Q: What surface of the target, a DUF2190 family protein from Nostoc, does this minibinder cover?

A: It covers an exposed beta strand and the short strand and loops nearby. All structures and binding changes here are computed rather than measured, reflecting how a prediction rates each variant's interface.

Q: The target sequence is: MAISYQAQSTVAGVQRAPGYLTVTTAGSIAAGAKSVFIYNAGTKNGIVLGANIVPGQGLSWETTGNDTIGAIAYDPTKDAAATATGTTFWISSLS

The 83-residue binder starts as: SLRVTEVQSERLDDGRGLTRLYVAIVYMDTGGIIRIRMDAGEPEFLASAIDVLRAILKQTPPRERAARRTLRERIREYERQLQ

Modelled complex:
Amino acid sequence: MAISYQAQSTVAGVQRAPGYLTVTTAGSIAAGAKSVFIYNAGTKNGIVLGANIVPGQGLSWETTGNDTIGAIAYDPTKDAAATATGTTFWISSLS
Amino acid sequence: SLRVTEVQSERLDDGRGLTRLYVAIVYMDTGGIIRIRMDAGEPEFLASAIDVLRAILKQTPPRERAARRTLRERIREYERQLQ
């Protein structure tokens, strides 16, 4: 089933710093997270929710109350103009 | 309905040369808040912020007139700063 940062980072008592997934292919963070962080750790542009994400740029979402974050589509293989790029995203999420 | 309340930026004073965009979205039916943050270096910040705000605007329902107006006003302000 879906493997998430939350499952890896919250295994009992083992995480001192938040873990992250390294992704190089298009995908989606499943809806239901309370916190999401995406960072372009590569050298080229990528896409998060249709926005161009340049190298060194991060995006984060945090919620309060009972609301959760909807699904977040990402694609490190191209930029917003659909030009093939090939970057690396670091993704972390907490439920 | 929803409101967009915190569309602002702040230079981070930690020596990395980054500026942070803050966006807060409040869902009036539940009281839930989503806070979105984007960090970028100075030459890229305005263009990146405009891209992020446009992505949020695209996902904001057309009937949310006030929220959309807030986003468009900030986008226009950042576009003016690029000139």
């Amino acid at each position: 089933m879906a493997i998430s940062y939350q499952a890896q980072s919250t295994v009992a008592g083992v995480q001192r710093a938040p873990g992250y997934l390294t992704v190089t292919t298009a995908g989606s963070i499943a809806a239901g997270a309370k916190s999401v962080f995406i960072y372009n750790a590569g050298t080229k542009n990528g896409i998060v929710l249709g926005a161009n994400i340049v190298p060194g740029q991060g995006l984060s979402w945090e919620t309060t109350g009972n609301d959760t974050i909807g699904a977040i589509a990402y694609d490190p293989t191209k930029d917003a103009a659909a030009t093939a790029t090939g970057t690396t995203f670091w993704i972390s999420s907490l439920s | 309905s929803l409101r967009v309340t915190e569309v602002q930026s702040e230079r981070l004073d930690d020596g990395r040369g980054l500026t942070r965009l803050y966006v807060a979205i409040v869902y009036m039916d539940t009281g839930g808040i989503i806070r979105i943050r984007m960090d970028a270096g100075e030459p890229e910040f305005l263009a990146s912020a405009i891209d992020v705000l446009r992505a949020i605007l695209k996902q904001t329902p057309p009937r949310e007139r006030a929220a959309r107006r807030t986003l468009r006003e900030r986008i226009r302000e950042y576009e003016r700063q690029l000139q």

Each design mutates the best binder so far, the parent sequence. What does Ile33Ala+Ile34Leu do in the binder's third strand?

A: Predicted affinity increases, and this becomes the parent sequence. The starting binder cannot be placed reliably, but now Ala33 hydrogen bonds through its backbone to target Thr64 and Asp67, while Leu34 rests against target Trp61 and Thr63. Removing the beta-branched isoleucines may let the strands fit together, though neither mutation can take the credit alone.

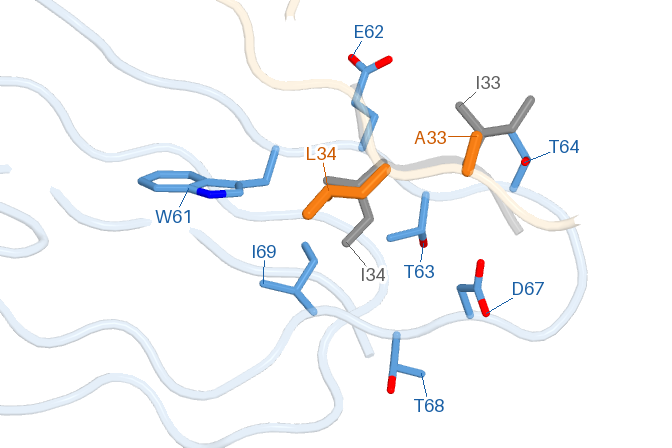
Ile33Ala+Ile34Leu, with old side chains in gray, new ones in orange, and target residues including Trp61, Thr63, Thr64 and Asp67 in blue. Throughout, dashed lines are the polar contacts of just the one model drawn; only those that persist from model to model count as bonds in the text.

Q: What about Gly32Arg+Glu44Ala, in the third strand and first helix?

A: The pair is expected to hurt. In the parent sequence, Gly32 grazes target Thr64 and Asp67, and Glu44 grazes target Val54. The variant has no dependable bound arrangement, so whether arginine crowds the strand or the glutamate is missed stays open.

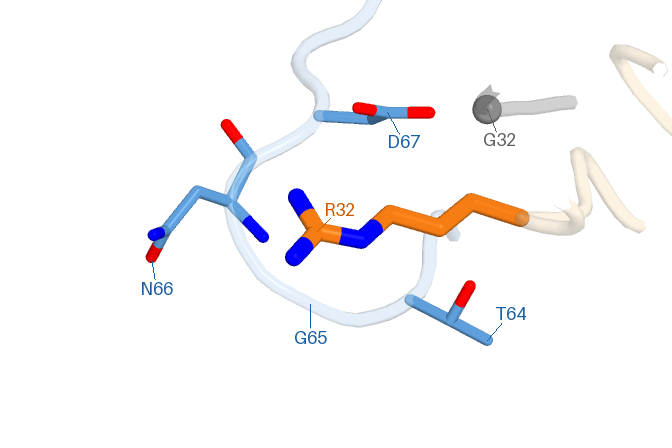
Gly32Arg beside target Thr64, Gly65, Asn66 and Asp67.

Q: And Gly41Pro, at the end of the third strand?

A: Predicted affinity increases greatly, and the proline is carried forward. Gly41 has no consistent partner, whereas Pro41 lightly meets target Val54 through Gln57. The interface also shifts: binder Asp39 trades a backbone hydrogen bond to target Gln57 for backbone pairing with Gly58, and binder Met38 and Ser48 engage Gln57. Binder Phe45 leaves target Val54 and Gly56. Proline's rigidity plausibly steadies the strand where glycine lets it flex.

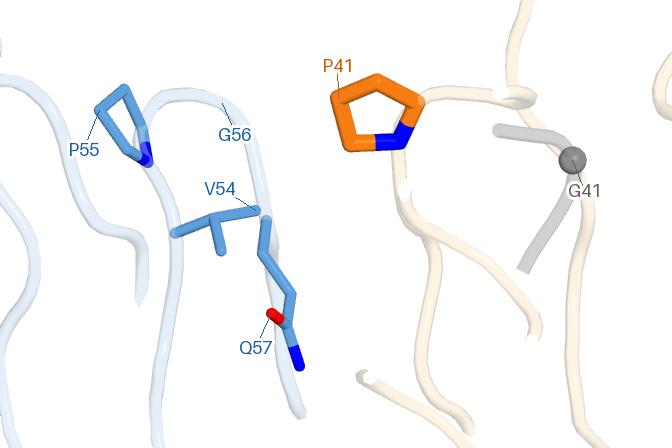
Gly41Pro near target Val54 through Gln57, with the old binder laid onto the new pose.

Q: How does Leu18Val fare in the second strand?

A: It is expected to hurt badly. Leu18 only brushes target Gly56, yet with the shorter, branched valine the binder's position becomes uncertain. That faint contact does not explain so large an effect.

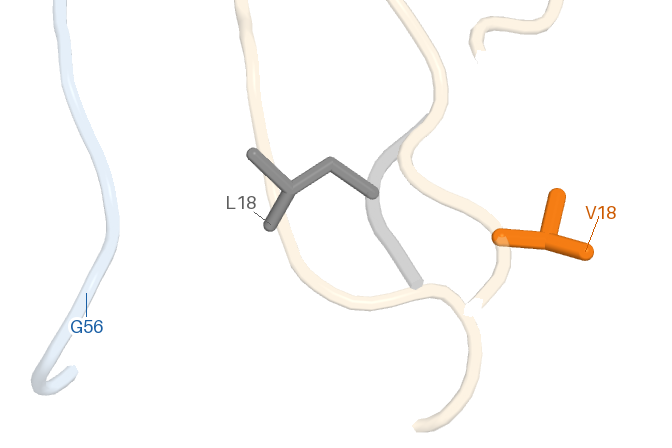
Leu18Val near target Gly56, overlaid on the parent sequence's pose.

Q: What happens with Leu34Arg?

A: Predicted affinity decreases sharply, and no reliable complex emerges. Leu34 lies against target Trp61 and Thr63, and a long, charged arginine probably suits that aromatic ring and threonine methyl less well than a compact hydrophobic group does.

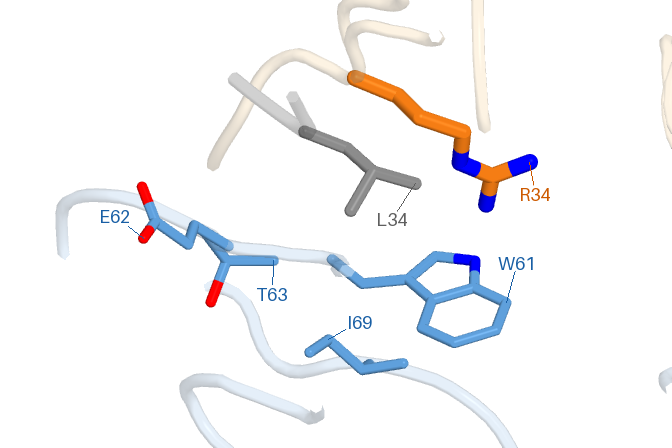
Leu34Arg near target Trp61, Thr63 and Ile69, overlaid on the parent sequence's pose.

Q: And Thr30Lys, in the loop before the third strand?

A: This is expected to hurt a great deal. Thr30 hydrogen bonds to target Asp67. Lysine could in principle pair with that acid, but the variant finds no convincing placement, perhaps because lysine is too long for this turn.

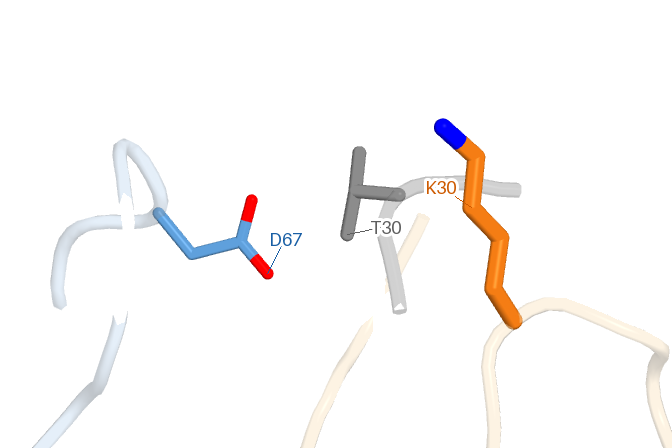
Thr30Lys near target Asp67, overlaid on the parent sequence's pose.

Q: What does Ala33Ser+Asp51Asn do?

A: It brings a large decrease in predicted affinity. Ser33 keeps alanine's backbone bonds to target Thr64 and adds a side-chain hydrogen bond there. In the binder's helix, Asp51 sits against target Ala51, while Asn51 only skims Ala51 and Asn52. Looser helix contact may outweigh the new bond, but the serine could also be costly.

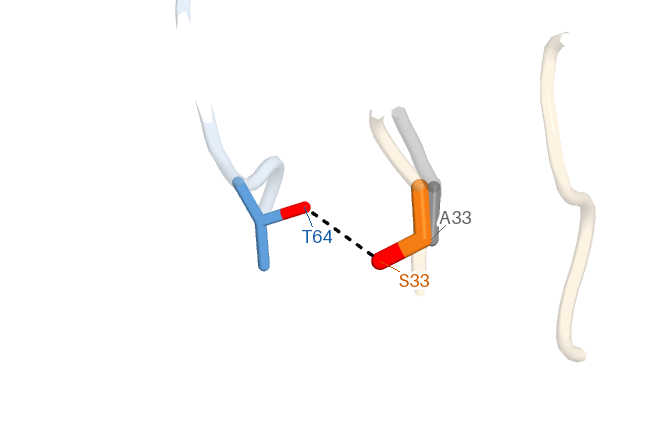
Ala33Ser beside target Thr64.

Q: What about Ala33Ser+Met38Trp?

A: Predicted affinity decreases steeply. In the parent sequence, Ala33 pairs with target Thr64, and Met38, further along the same strand, nestles against target Gln57 and Leu59. The variant cannot be docked with confidence. Tryptophan may be too bulky there, although serine is present in this loss too.

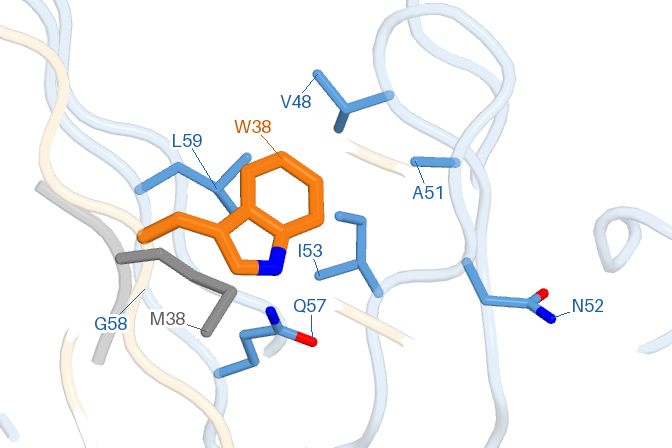
Met38Trp among target residues including Ile53, Gln57 and Leu59.

Q: And Met38Asp alone?

A: It is expected to hurt severely, leaving the binding mode unresolved. Aspartate is short and charged, so it probably cannot replace methionine's nonpolar contact with target Gln57 and Leu59, and burying it would mean stripping away its water.

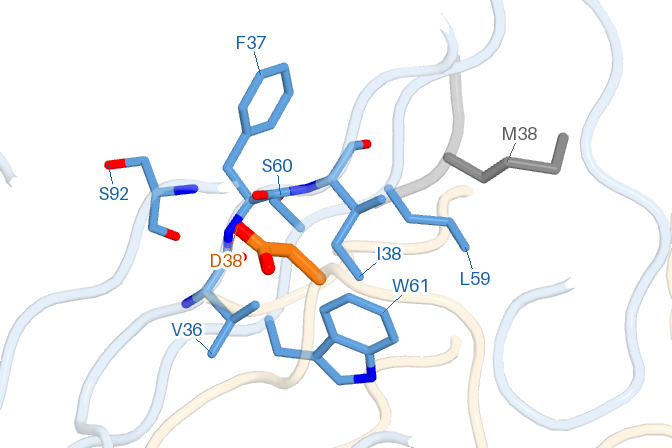
Met38Asp near target Leu59, Ser60 and Trp61, overlaid on the parent sequence's pose.

Q: How does Arg35Tyr+Gln59Val compare?

A: Predicted affinity decreases by a wide margin. On the third strand, Tyr35 retains arginine's backbone pairing with target Glu62 but offers that acid no positive charge. On the helix, Val59 loses the contact Gln59 makes with target Leu49. Either change could contribute.

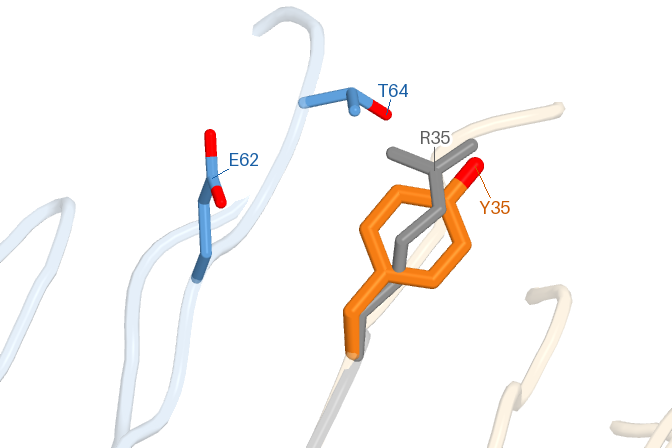
Arg35Tyr beside target Glu62 and Thr64.

Q: What about Thr19Ile+Tyr27Arg, both in the second strand?

A: Together they are expected to hurt. Binder position 19 has no lasting target contact either way. Tyr27 just reaches target Asp67, whereas Arg27 forms a salt bridge with it and leans on target Tyr5. Meanwhile, binder Thr30 loses its hydrogen bond to Asp67. These mixed changes give no clear reason for the decline.

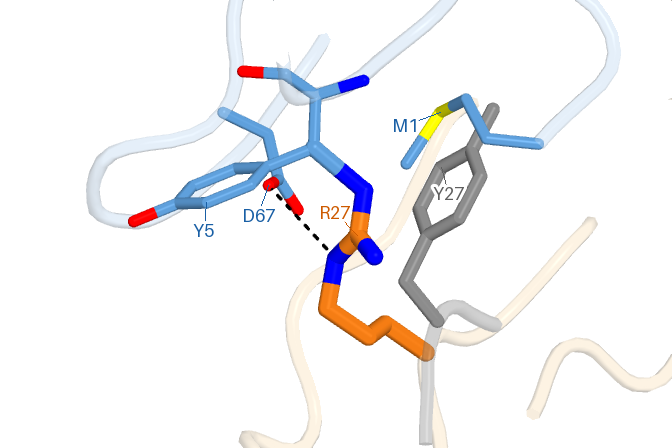
Tyr27Arg with target Met1, Tyr5 and Asp67.

Q: What comes of Gly32Lys+Asp39Glu?

A: Predicted affinity decreases substantially. Lys32 presses on target Asp67, which glycine only grazes, and Glu39 preserves the backbone pairing with target Gly58. However, binder Thr30 loses its bond to Asp67, and binder Leu34 comes away from target Thr63, suggesting that this end of the strand is displaced.

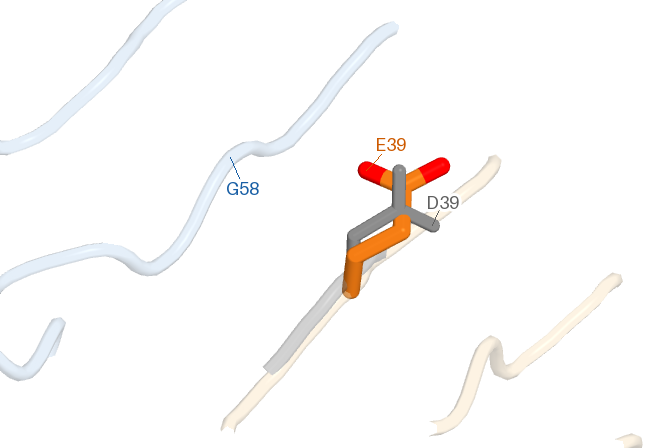
Asp39Glu beside target Gly58.

Q: And Asp39Gln?

A: It is expected to hurt greatly, and the binder has no trustworthy position. Asp39 bonds to target Gly58 through its backbone, which glutamine could also do, so the contact leaves this unexplained. Aspartate's charge or short length may support the local shape.

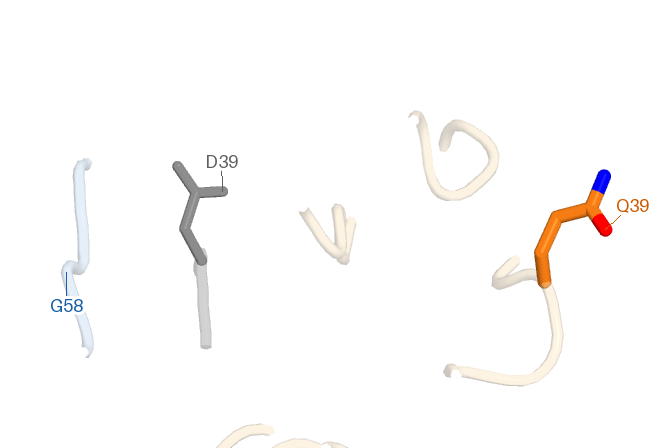
Asp39Gln near target Gly58, overlaid on the parent sequence's pose.

Q: What does Met38Tyr do?

A: Predicted affinity decreases sharply, with no well-defined complex. A rigid aromatic ring seems a poor substitute for flexible methionine against target Gln57 and Leu59. Together with the aspartate and tryptophan designs, this suggests that both shape and hydrophobicity matter here.

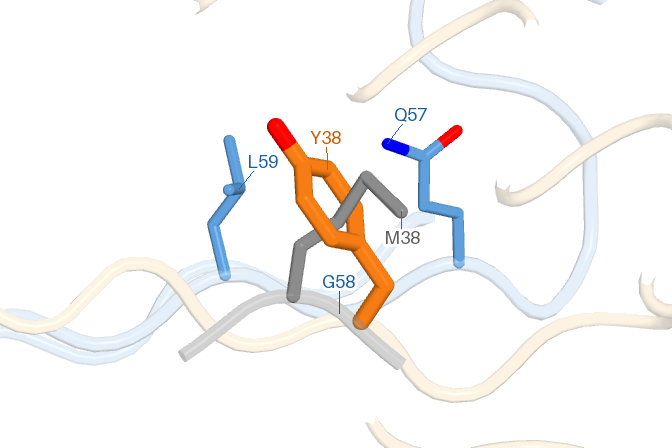
Met38Tyr near target Gln57, Gly58 and Leu59, overlaid on the parent sequence's pose.

Q: How about Tyr27Glu+Lys58Arg?

A: The pair is expected to help, and both mutations join the parent sequence. On the helix, Lys58 has no stable partner, but Arg58 hydrogen bonds to the backbone of target Leu49, plausibly through the longer reach of its guanidinium group. Glu27 gives up tyrosine's faint contact with target Asp67. Binder Thr30 also loses its bond to Asp67, so that bond appears dispensable. Arginine offers the visible explanation, but its effect is not isolated.

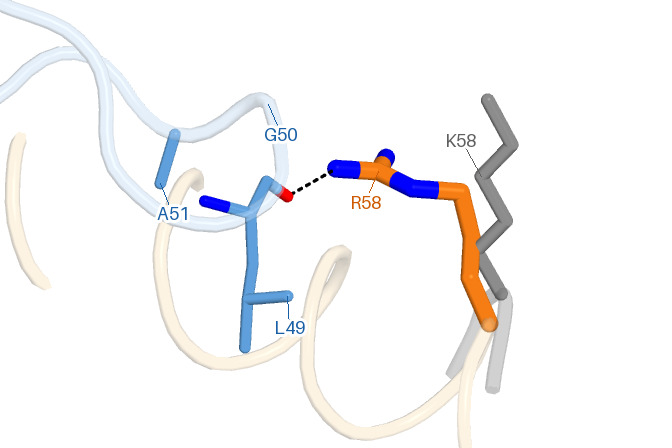
Lys58Arg beside target Leu49, Gly50 and Ala51.

Q: What happens with Arg58Trp?

A: There is a large decrease in predicted affinity. The hydrogen bond to target Leu49 disappears, and tryptophan makes no persistent contact in its place. This supports the idea that the target's loop backbone favors a long, flexible hydrogen bond donor.

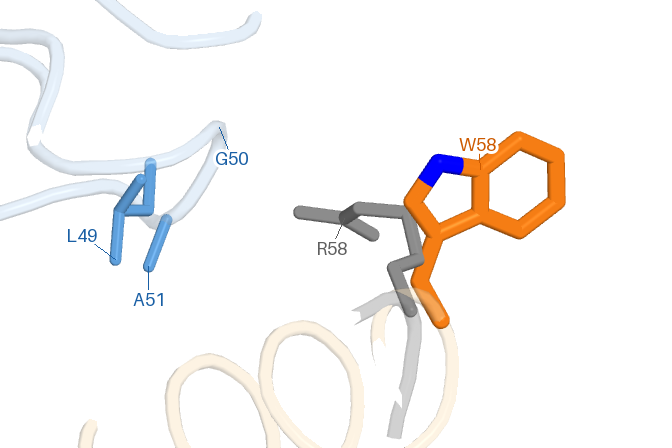
Arg58Trp beside target Leu49, Gly50 and Ala51.

Q: And Leu34Ile+Ser48Ala?

A: This design is expected to hurt. Ile34 keeps leucine's contact with target Thr63 but misses Trp61. On the helix, Ala48 lacks the hydroxyl that bonds to target Gln57 and merely brushes it. Each conservative mutation removes an interaction, so the cost may be shared.

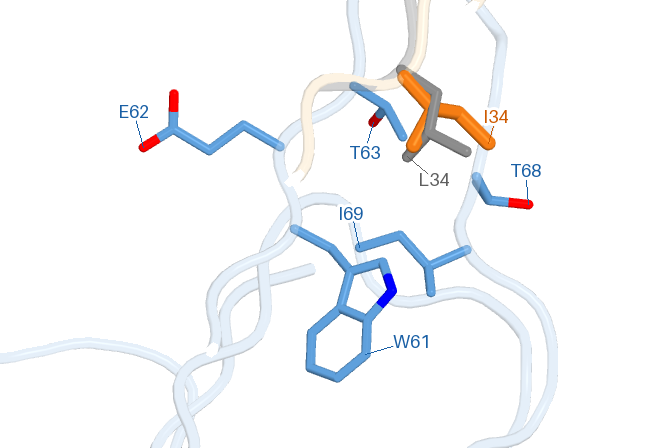
Leu34Ile near target Trp61, Thr63 and Ile69.

Q: What about Gly32Lys+Glu44Ala?

A: Predicted affinity decreases steeply. Lys32 replaces glycine's light touch with close contact and a salt bridge to target Asp67, and Ala44 rests on target Val54 as glutamate does. The contacts do not account for the loss. Every design replacing Gly32 falls behind, hinting that its small size or backbone freedom matters, though each carries another mutation.

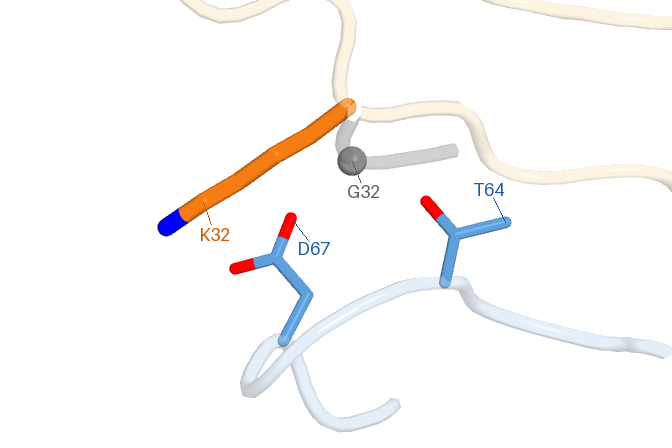
Gly32Lys beside target Thr64 and Asp67.

Q: Which design ranks highest overall?

A: The one carrying Tyr27Glu+Ile33Ala+Ile34Leu+Gly41Pro+Lys58Arg, which has a confidently modelled interface and far higher predicted affinity than the start. Its sequence is: SLRVTEVQSERLDDGRGLTRLYVAIVEMDTGGALRIRMDAPEPEFLASAIDVLRAILRQTPPRERAARRTLRERIREYERQLQ

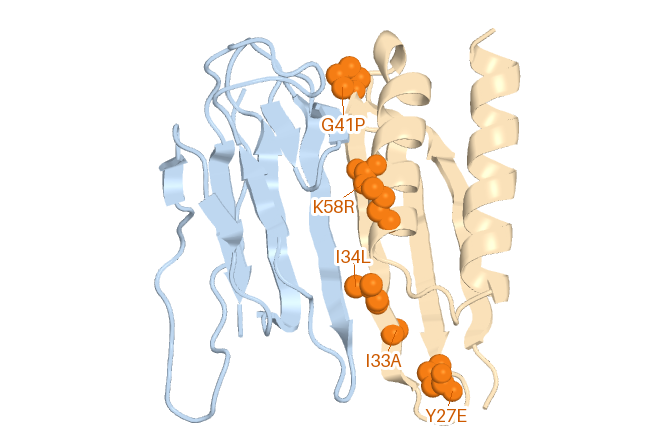
The whole final complex, with the target in pale blue, the binder in pale orange, and side chains that differ from the start as orange spheres.

Q: What does this target want from a binder?

A: The predictions favor a strand that pairs with the target's own, joining the backbones of binder Ala33, Arg35, Arg37 and Asp39 to target Thr64, Glu62, Ser60 and Gly58, respectively. Along it, they favor well-fitted hydrophobic side chains: Leu34 and Ile36 against target Trp61, and Met38 against target Gln57 and Leu59. Binder Arg37 adds a salt bridge to target Glu62, and a rigid Pro41 finishes the strand.

The helix covers the neighboring surface. Binder Glu44, Asp51, Val52 and Ala55 rest on target Val54, Ala51, Leu59 and Leu49, respectively, while Ser48 hydrogen bonds to target Gln57 and Arg58 to the backbone of target Leu49.

Within the binder, the predictions disfavor arginine at position 34, aspartate or aromatic rings at 38, longer side chains at 39 and tryptophan at 58. They also favor keeping Leu18, Thr30 and probably Gly32, for less clear reasons. Every design that adds a positive charge near target Asp67 has lower predicted affinity, even when a salt bridge forms.